The nanobody covered a mostly helical face of an anti-sigma factor antagonist from Bacteroidota, where exposed hydrophobic side chains lay among serines and charged residues. All structures and binding effects here came from computation rather than measurement, and they may be mistaken.

Target: MILIETNNEKAIIIEIRGRLDTTNFSQLEQKIMGHIEAGKIDILIDCSAMDYVSSSGLRIFLIALKKITALNGQFVLCGLMDNIREIFEISGFTSIFKIYDDQQTALHTF

Starting nanobody: EVQLVESGGGLVQAGGSLRLSCVASGIPDMDDASAWYRQPPGNERDWVATIFEDITLYADSVKGRFTVSRDNAKNTLYLQMNSLEPEDTATYYCWDYESRIWGQGTLVTVSS

The two are predicted to dock like this:
Amino acid sequence: MILIETNNEKAIIIEIRGRLDTTNFSQLEQKIMGHIEAGKIDILIDCSAMDYVSSSGLRIFLIALKKITALNGQFVLCGLMDNIREIFEISGFTSIFKIYDDQQTALHTF
Amino acid sequence: EVQLVESGGGLVQAGGSLRLSCVASGIPDMDDASAWYRQPPGNERDWVATIFEDITLYADSVKGRFTVSRDNAKNTLYLQMNSLEPEDTATYYCWDYESRIWGQGTLVTVSS
Repeated sequence: MILIETNNEKAIIIEIRGRLDTTNFSQLEQKIMGHIEAGKIDILIDCSAMDYVSSSGLRIFLIALKKITALNGQFVLCGLMDNIREIFEISGFTSIFKIYDDQQTALHTF
Repeated sequence: EVQLVESGGGLVQAGGSLRLSCVASGIPDMDDASAWYRQPPGNERDWVATIFEDITLYADSVKGRFTVSRDNAKNTLYLQMNSLEPEDTATYYCWDYESRIWGQGTLVTVSS
């Protein structure tokens, strides 16, 4: 898994490349929590290169959403591949997350 | 291999309660993420509730009336349904995220 971070004027953008699974989910968790502790509570996760997500990875998204929402920030996802979007739909996540097609569309909502 | 079996469905009057169970068989599968779905007659499956360890999530249509819970010792997922309405009539399915399988379903009919 490769994490690529961009500091945009509207949000911190974290791109996930590869698999988000039980062997690596802690890296994403630490990066997100570090931003929250630093007061960066507007976060966009770009999932356009993420081809697998485990239940541990989904848990990190849920924890981040809950924490950022409690701080009146925004936690947004974009670019879900079709197979990943199907998992989000079946897991009920499309009803609770703000999910957009790409970064450009998502950034207009911040 | 994981198998999911739902039970507890039946006929109940509006305002009544039911408790659904989903028993998993196989090696360890209800400890991370599980969900309940329902399929009303002639419609698509709709999300009802999700449980991740201690985190619970509910569809707006069931908030305050339904409670999802899990007993890891029994490898069983529960859905407590209170204040049932005719619109809750559906076949209820459990879903396990890790194994990515559905159960066979249990029918709930709520009469007015």

Numbering runs sequentially along each chain, without an antibody scheme, and all substitutions were in the binder. At the start, its CDR2 met the target around R59 and L62, its CDR3 reached target S55 and I87, and its framework lay over target I90 and G92. This design served as the current lead until a mutant displaced it.

The first mutant combined E to A at position 53, Y to N at 97 and R to G at 100. E53 had formed a salt bridge with target R59, Y97 had hydrogen-bonded to the target's V53 backbone and covered S54, S55, L58 and I87, and R100 had rested against target I87. The predicted call was worse. No reliable placement emerged, perhaps because so much contact went at once.

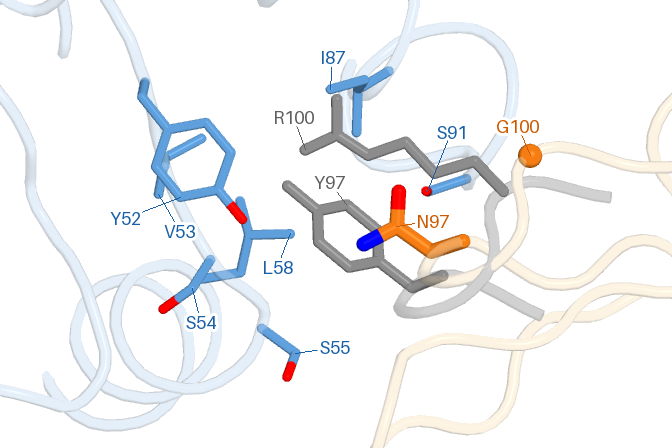
Y to N at 97 and R to G at 100 near target V53, S55 and I87, with old side chains gray, new ones orange and target residues blue. These views use one predicted model apiece and draw its polar contacts as dashes; the text counts only contacts that most of the models share.

Next came I to L at position 55, which had grazed target I63, and R to L at 100, beside target I87. We expected weaker binding than the current lead's. The model could not settle on a complex, and the contacts did not reveal which substitution mattered.

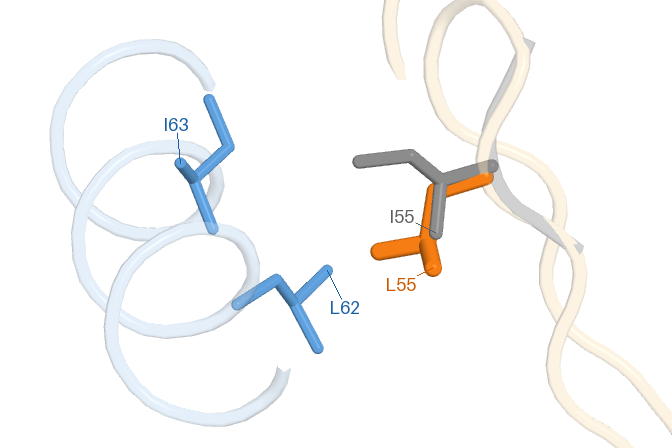
I to L at 55, overlaid on the earlier pose, near target L62 and I63.

M to D at position 30 changed a CDR1 residue with no steady hold on the target. Compared with the current lead, it produced looser predicted binding. The mutant's placement was uncertain; with no contact to lose, a disturbed loop shape was one possible cause.

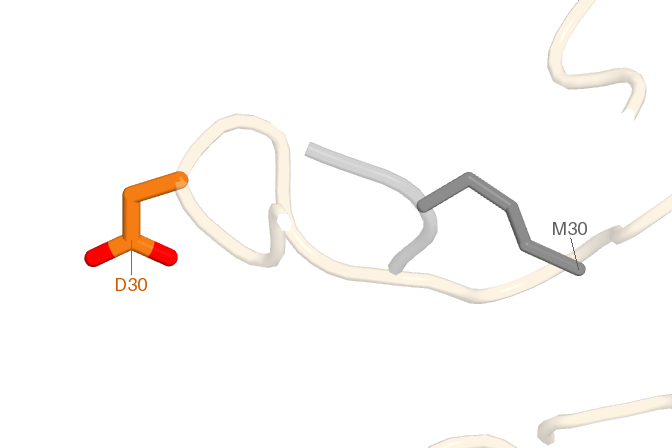
M to D at 30, overlaid on the earlier pose, with no target residue near enough to draw.

F to K at position 52 came with I to P at 55. F52 had lain against target L58, R59, L62 and F93, while I55 had skimmed target I63. The computed verdict was worse, with no dependable pose. Lysine probably suited this greasy, arginine-flanked patch poorly, and proline may have strained the loop.

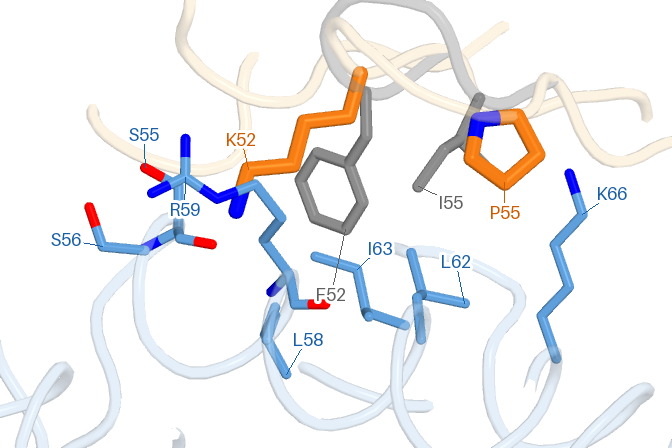
F to K at 52 and I to P at 55, overlaid on the earlier pose, near target L58, R59 and L62.

Another mutant paired Y to N at position 97 with R to N at 100, both originally touching target I87. Binding was expected to fall below the current lead's. Again the binder found no convincing position, suggesting that this early interface depended on one or both CDR3 side chains.

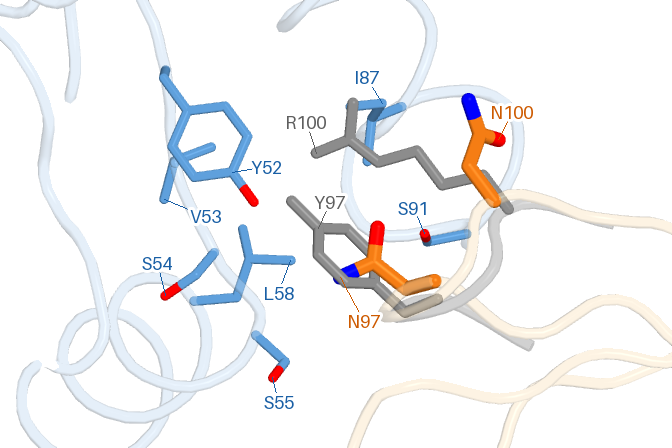
Y to N at 97 and R to N at 100 near target V53, S55 and I87.

A to L at position 33 enlarged a CDR1 residue that had made no consistent target contact. It produced tighter modelled binding and became the current lead. L33 reached target F93 and binder F52 gained target S55, although binder E98 lost its hydrogen bond to S55 and R100 left target I87. Burying more hydrophobic surface apparently outweighed those losses.

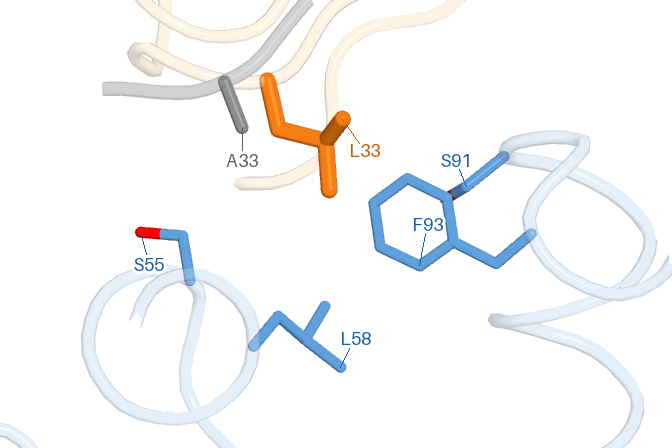
A to L at 33 near target S55, L58, S91 and F93.

E to A at position 53 was then combined with I to F at 55. E53 had paired with target R59, and I55 had by now settled against target L62. The predicted call was better, and both were carried forward. A53 only brushed R59, but binder D32 took over the salt bridge, while F55 stayed on L62. The ring may have covered that leucine more fully, though the two effects were not separated.

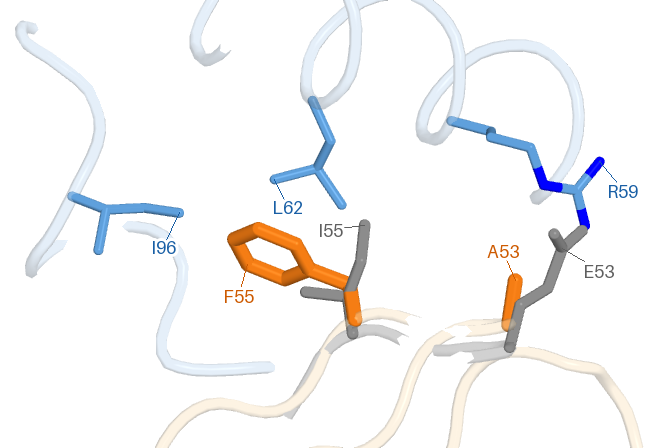
I to F at 55 and E to A at 53 near target R59, L62 and I96.

F to N at position 52 and W to F at 95 altered residues touching, respectively, the target's L58, L62 and F93 patch and its I90. We expected far weaker binding than the current lead's. No trustworthy complex resulted. A polar amide on the hydrophobic patch was a plausible cause, as was the smaller ring over I90.

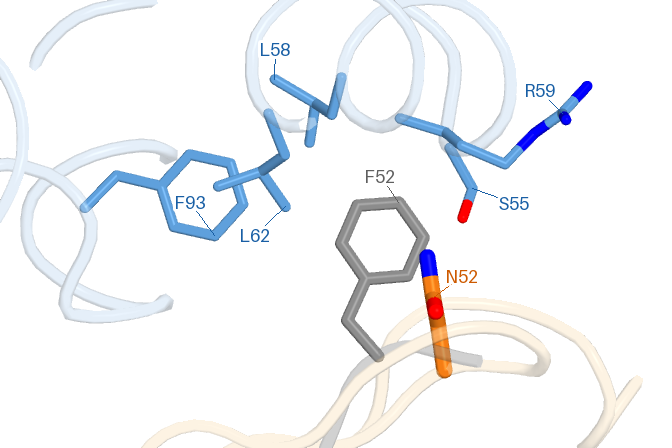
F to N at 52 near target L58, R59, L62 and F93.

The following mutant carried F to L at position 52 and L to I at 57. F52 had contacted target S55, L58, R59, L62 and F93, and L57 had contacted target F93 and I96. The pair produced far tighter predicted binding and became the current lead. Both new residues kept those partners; binder F55 gained target R59, while D32 lost its salt bridge and L33 its contact with target S91. The contacts hardly explained so large a gain, which may have reflected a better fit of shapes.

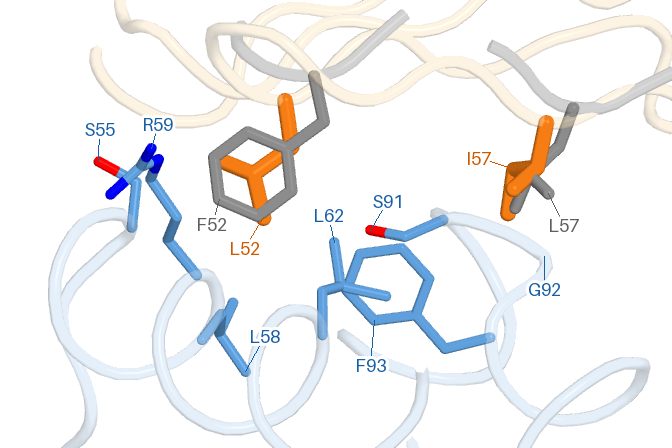
F to L at 52 and L to I at 57 near target L58, L62 and F93.

D to T at position 29, D to E at 54 and Y to N at 97 came together. D29 had no stable partner, D54 formed a salt bridge with target R59, and Y97 held the target's V53 backbone, S54, S55 and I87. The computed verdict was no difference, so the current lead stayed. T29 remained free, E54 kept the bridge and also leaned against R59, N97 merely grazed I87, and binder R100 returned to I87. Those gains may have offset the tyrosine, or the remodelled interface may have needed it less.

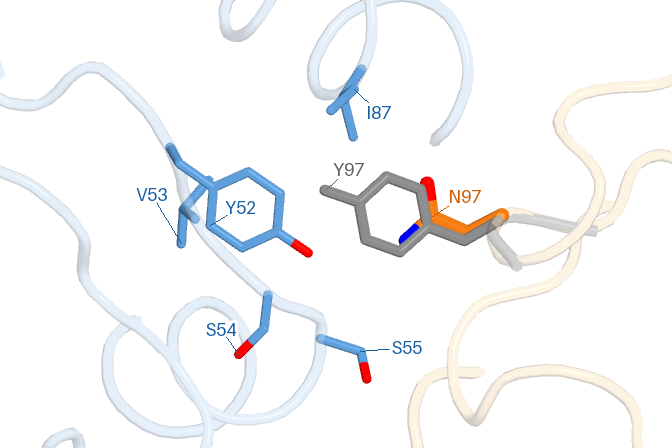
Y to N at 97 near target V53, S54, S55 and I87.

D to E at position 54 reappeared with D to M at 31 and S to N at 34. D54 had paired with target R59, D31 had hydrogen-bonded to target S55, and S34 had no regular contact. Binding was expected to be stronger than the current lead's, and all three were adopted. E54 kept the salt bridge, while M31 and N34 made no lasting contact. Binder D32 took over the bond to S55, and A53 closed in on R59. The loops may have seated better, but no single substitution could be credited.

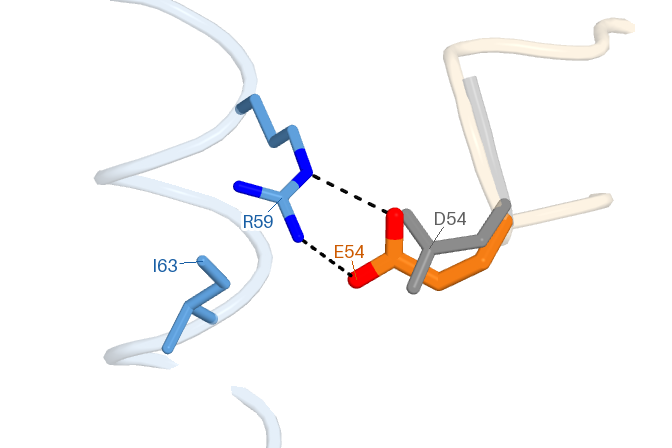
D to E at 54 near target R59 and I63.

F to H at position 55 accompanied Y to S at 97. F55 had spanned target L62, I63 and K66, and Y97 still held the target's V53 backbone and nearby side chains. Together they produced far looser modelled binding. H55 touched target R59, L62 and I63, while S97 lost hold of the target, despite a new salt bridge from binder R100 to target E86. Since losing the tyrosine had been tolerated once, the more polar ring at 55 probably shared the blame.

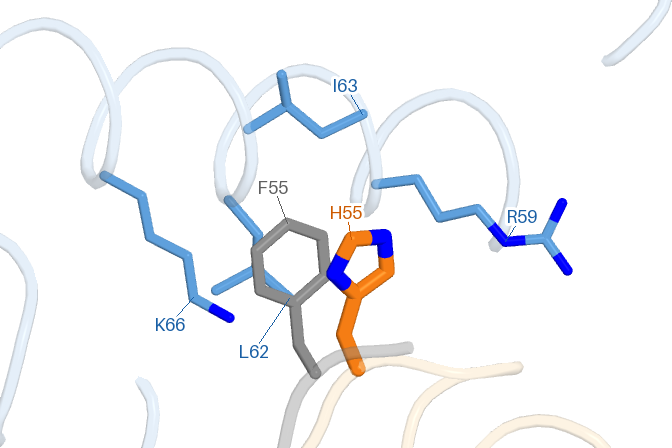
F to H at 55 near target R59, L62, I63 and K66.

Then came L to T at position 52, I to L at 57 and Y to M at 97. L52 had filled the patch around target L58, L62 and F93, I57 had touched target F93 and I96, and Y97 had bonded to the target's V53 backbone. The predicted call was far worse. T52 retained only target R59, L57 kept the same partners, and M97 covered the tyrosine's site without its hydrogen bond. The vacated hydrophobic patch seemed the likeliest cause.

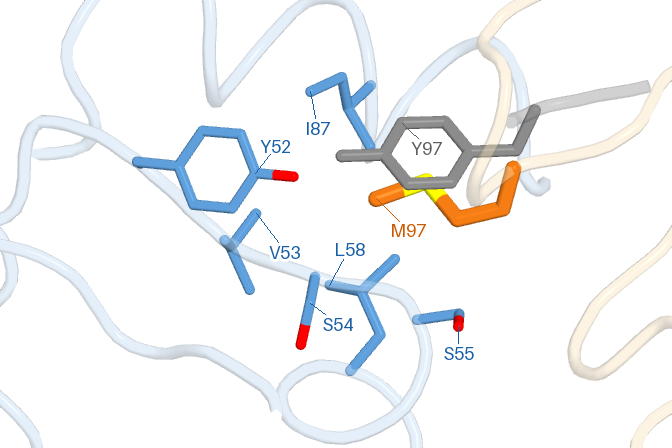
Y to M at 97 near target V53, S55, L58 and I87.

F to L at position 55, on its own, replaced the ring lying across target L62, I63 and K66. We expected weaker binding than the current lead's. L55 reached only L62, while binder L52 lost L62 and A53 lost target R59. The ring's breadth therefore appeared to cover the helix and steady its CDR2 neighbours too.

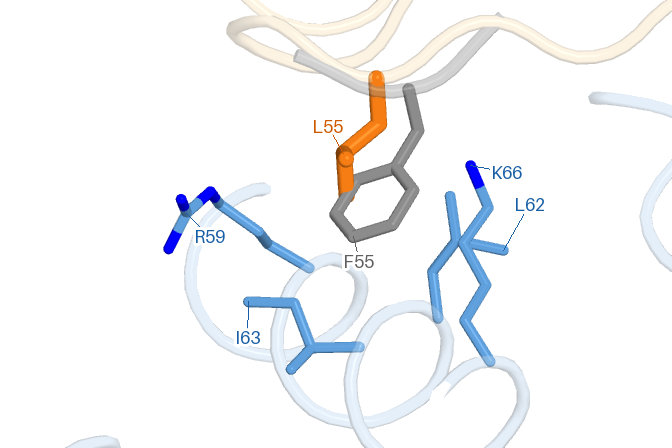
F to L at 55 near target L62, I63 and K66.

L to F at position 52 was paired with F to A at 55, changing the residues over target L58 and F93 and over target I63 and K66, respectively. This produced far looser computed binding. F52 kept the leucine's partners, but A55 made no steady contact and binder E54 lost its salt bridge to target R59, despite small gains in CDR3. Removing the ring at 55 probably loosened CDR2, though the bulkier 52 may have contributed.

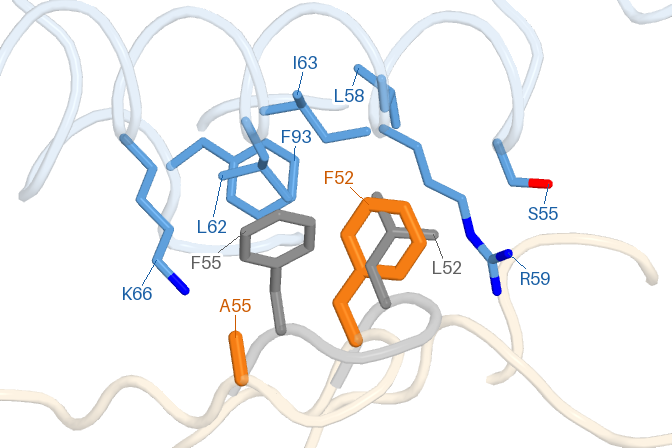
L to F at 52 and F to A at 55 near target L58, R59, L62 and I63.

L to V at position 33, A to G at 53 and I to V at 57 each shortened a side chain. L33 had lightly touched target S55, L58, S91 and F93, A53 had met target R59, and I57 had met target F93 and I96. The predicted verdict was far worse. V33 contacted only S55, G53 scarcely reached R59, and V57 kept only I96. Binder T50 picked up F93, but the combined trimming probably left gaps.

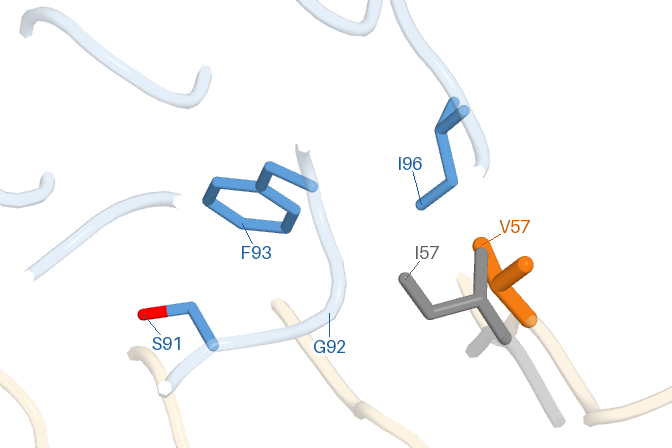
I to V at 57 near target F93 and I96.

The best design overall was the eleventh mutant, carrying M31, L33, N34, L52, A53, E54, F55 and I57. Its interface was modelled with confidence, and its predicted binding was far better than the starting nanobody's.

Final nanobody: EVQLVESGGGLVQAGGSLRLSCVASGIPDMMDLNAWYRQPPGNERDWVATILAEFTIYADSVKGRFTVSRDNAKNTLYLQMNSLEPEDTATYYCWDYESRIWGQGTLVTVSS

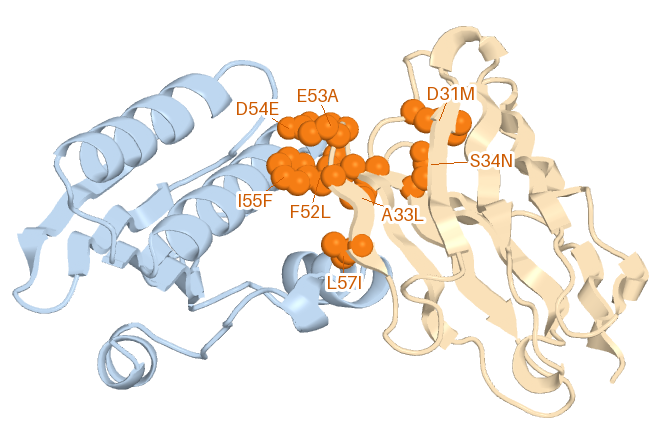
The final complex, with the target pale blue, the binder pale orange and side chains differing from the start as orange spheres.

Against this target, the predictions favored well-fitted hydrophobic side chains, mainly in CDR2: leucine at binder 52 over target L58, L62 and F93, isoleucine at 57 against target F93 and I96 (the two were gained together), and phenylalanine at 55 across target L62, I63 and K66. Leucine also beat alanine at binder 33, near target F93. Every lead offered target R59 an acidic partner, ultimately binder E54, and binder D32 ended up hydrogen-bonded to target S55.

Binder Y37, W95 and W102 enclosed target I90, with W47 and T50 at target S91, although none was tested alone. Binder Y97 supplied a hydrogen bond to the target's V53 backbone but was replaceable in one combination. The predictions argued against polar or charged residues at binder 52, smaller or more polar ones at 55, aspartate at 30, and trimming 33, 53 and 57 together.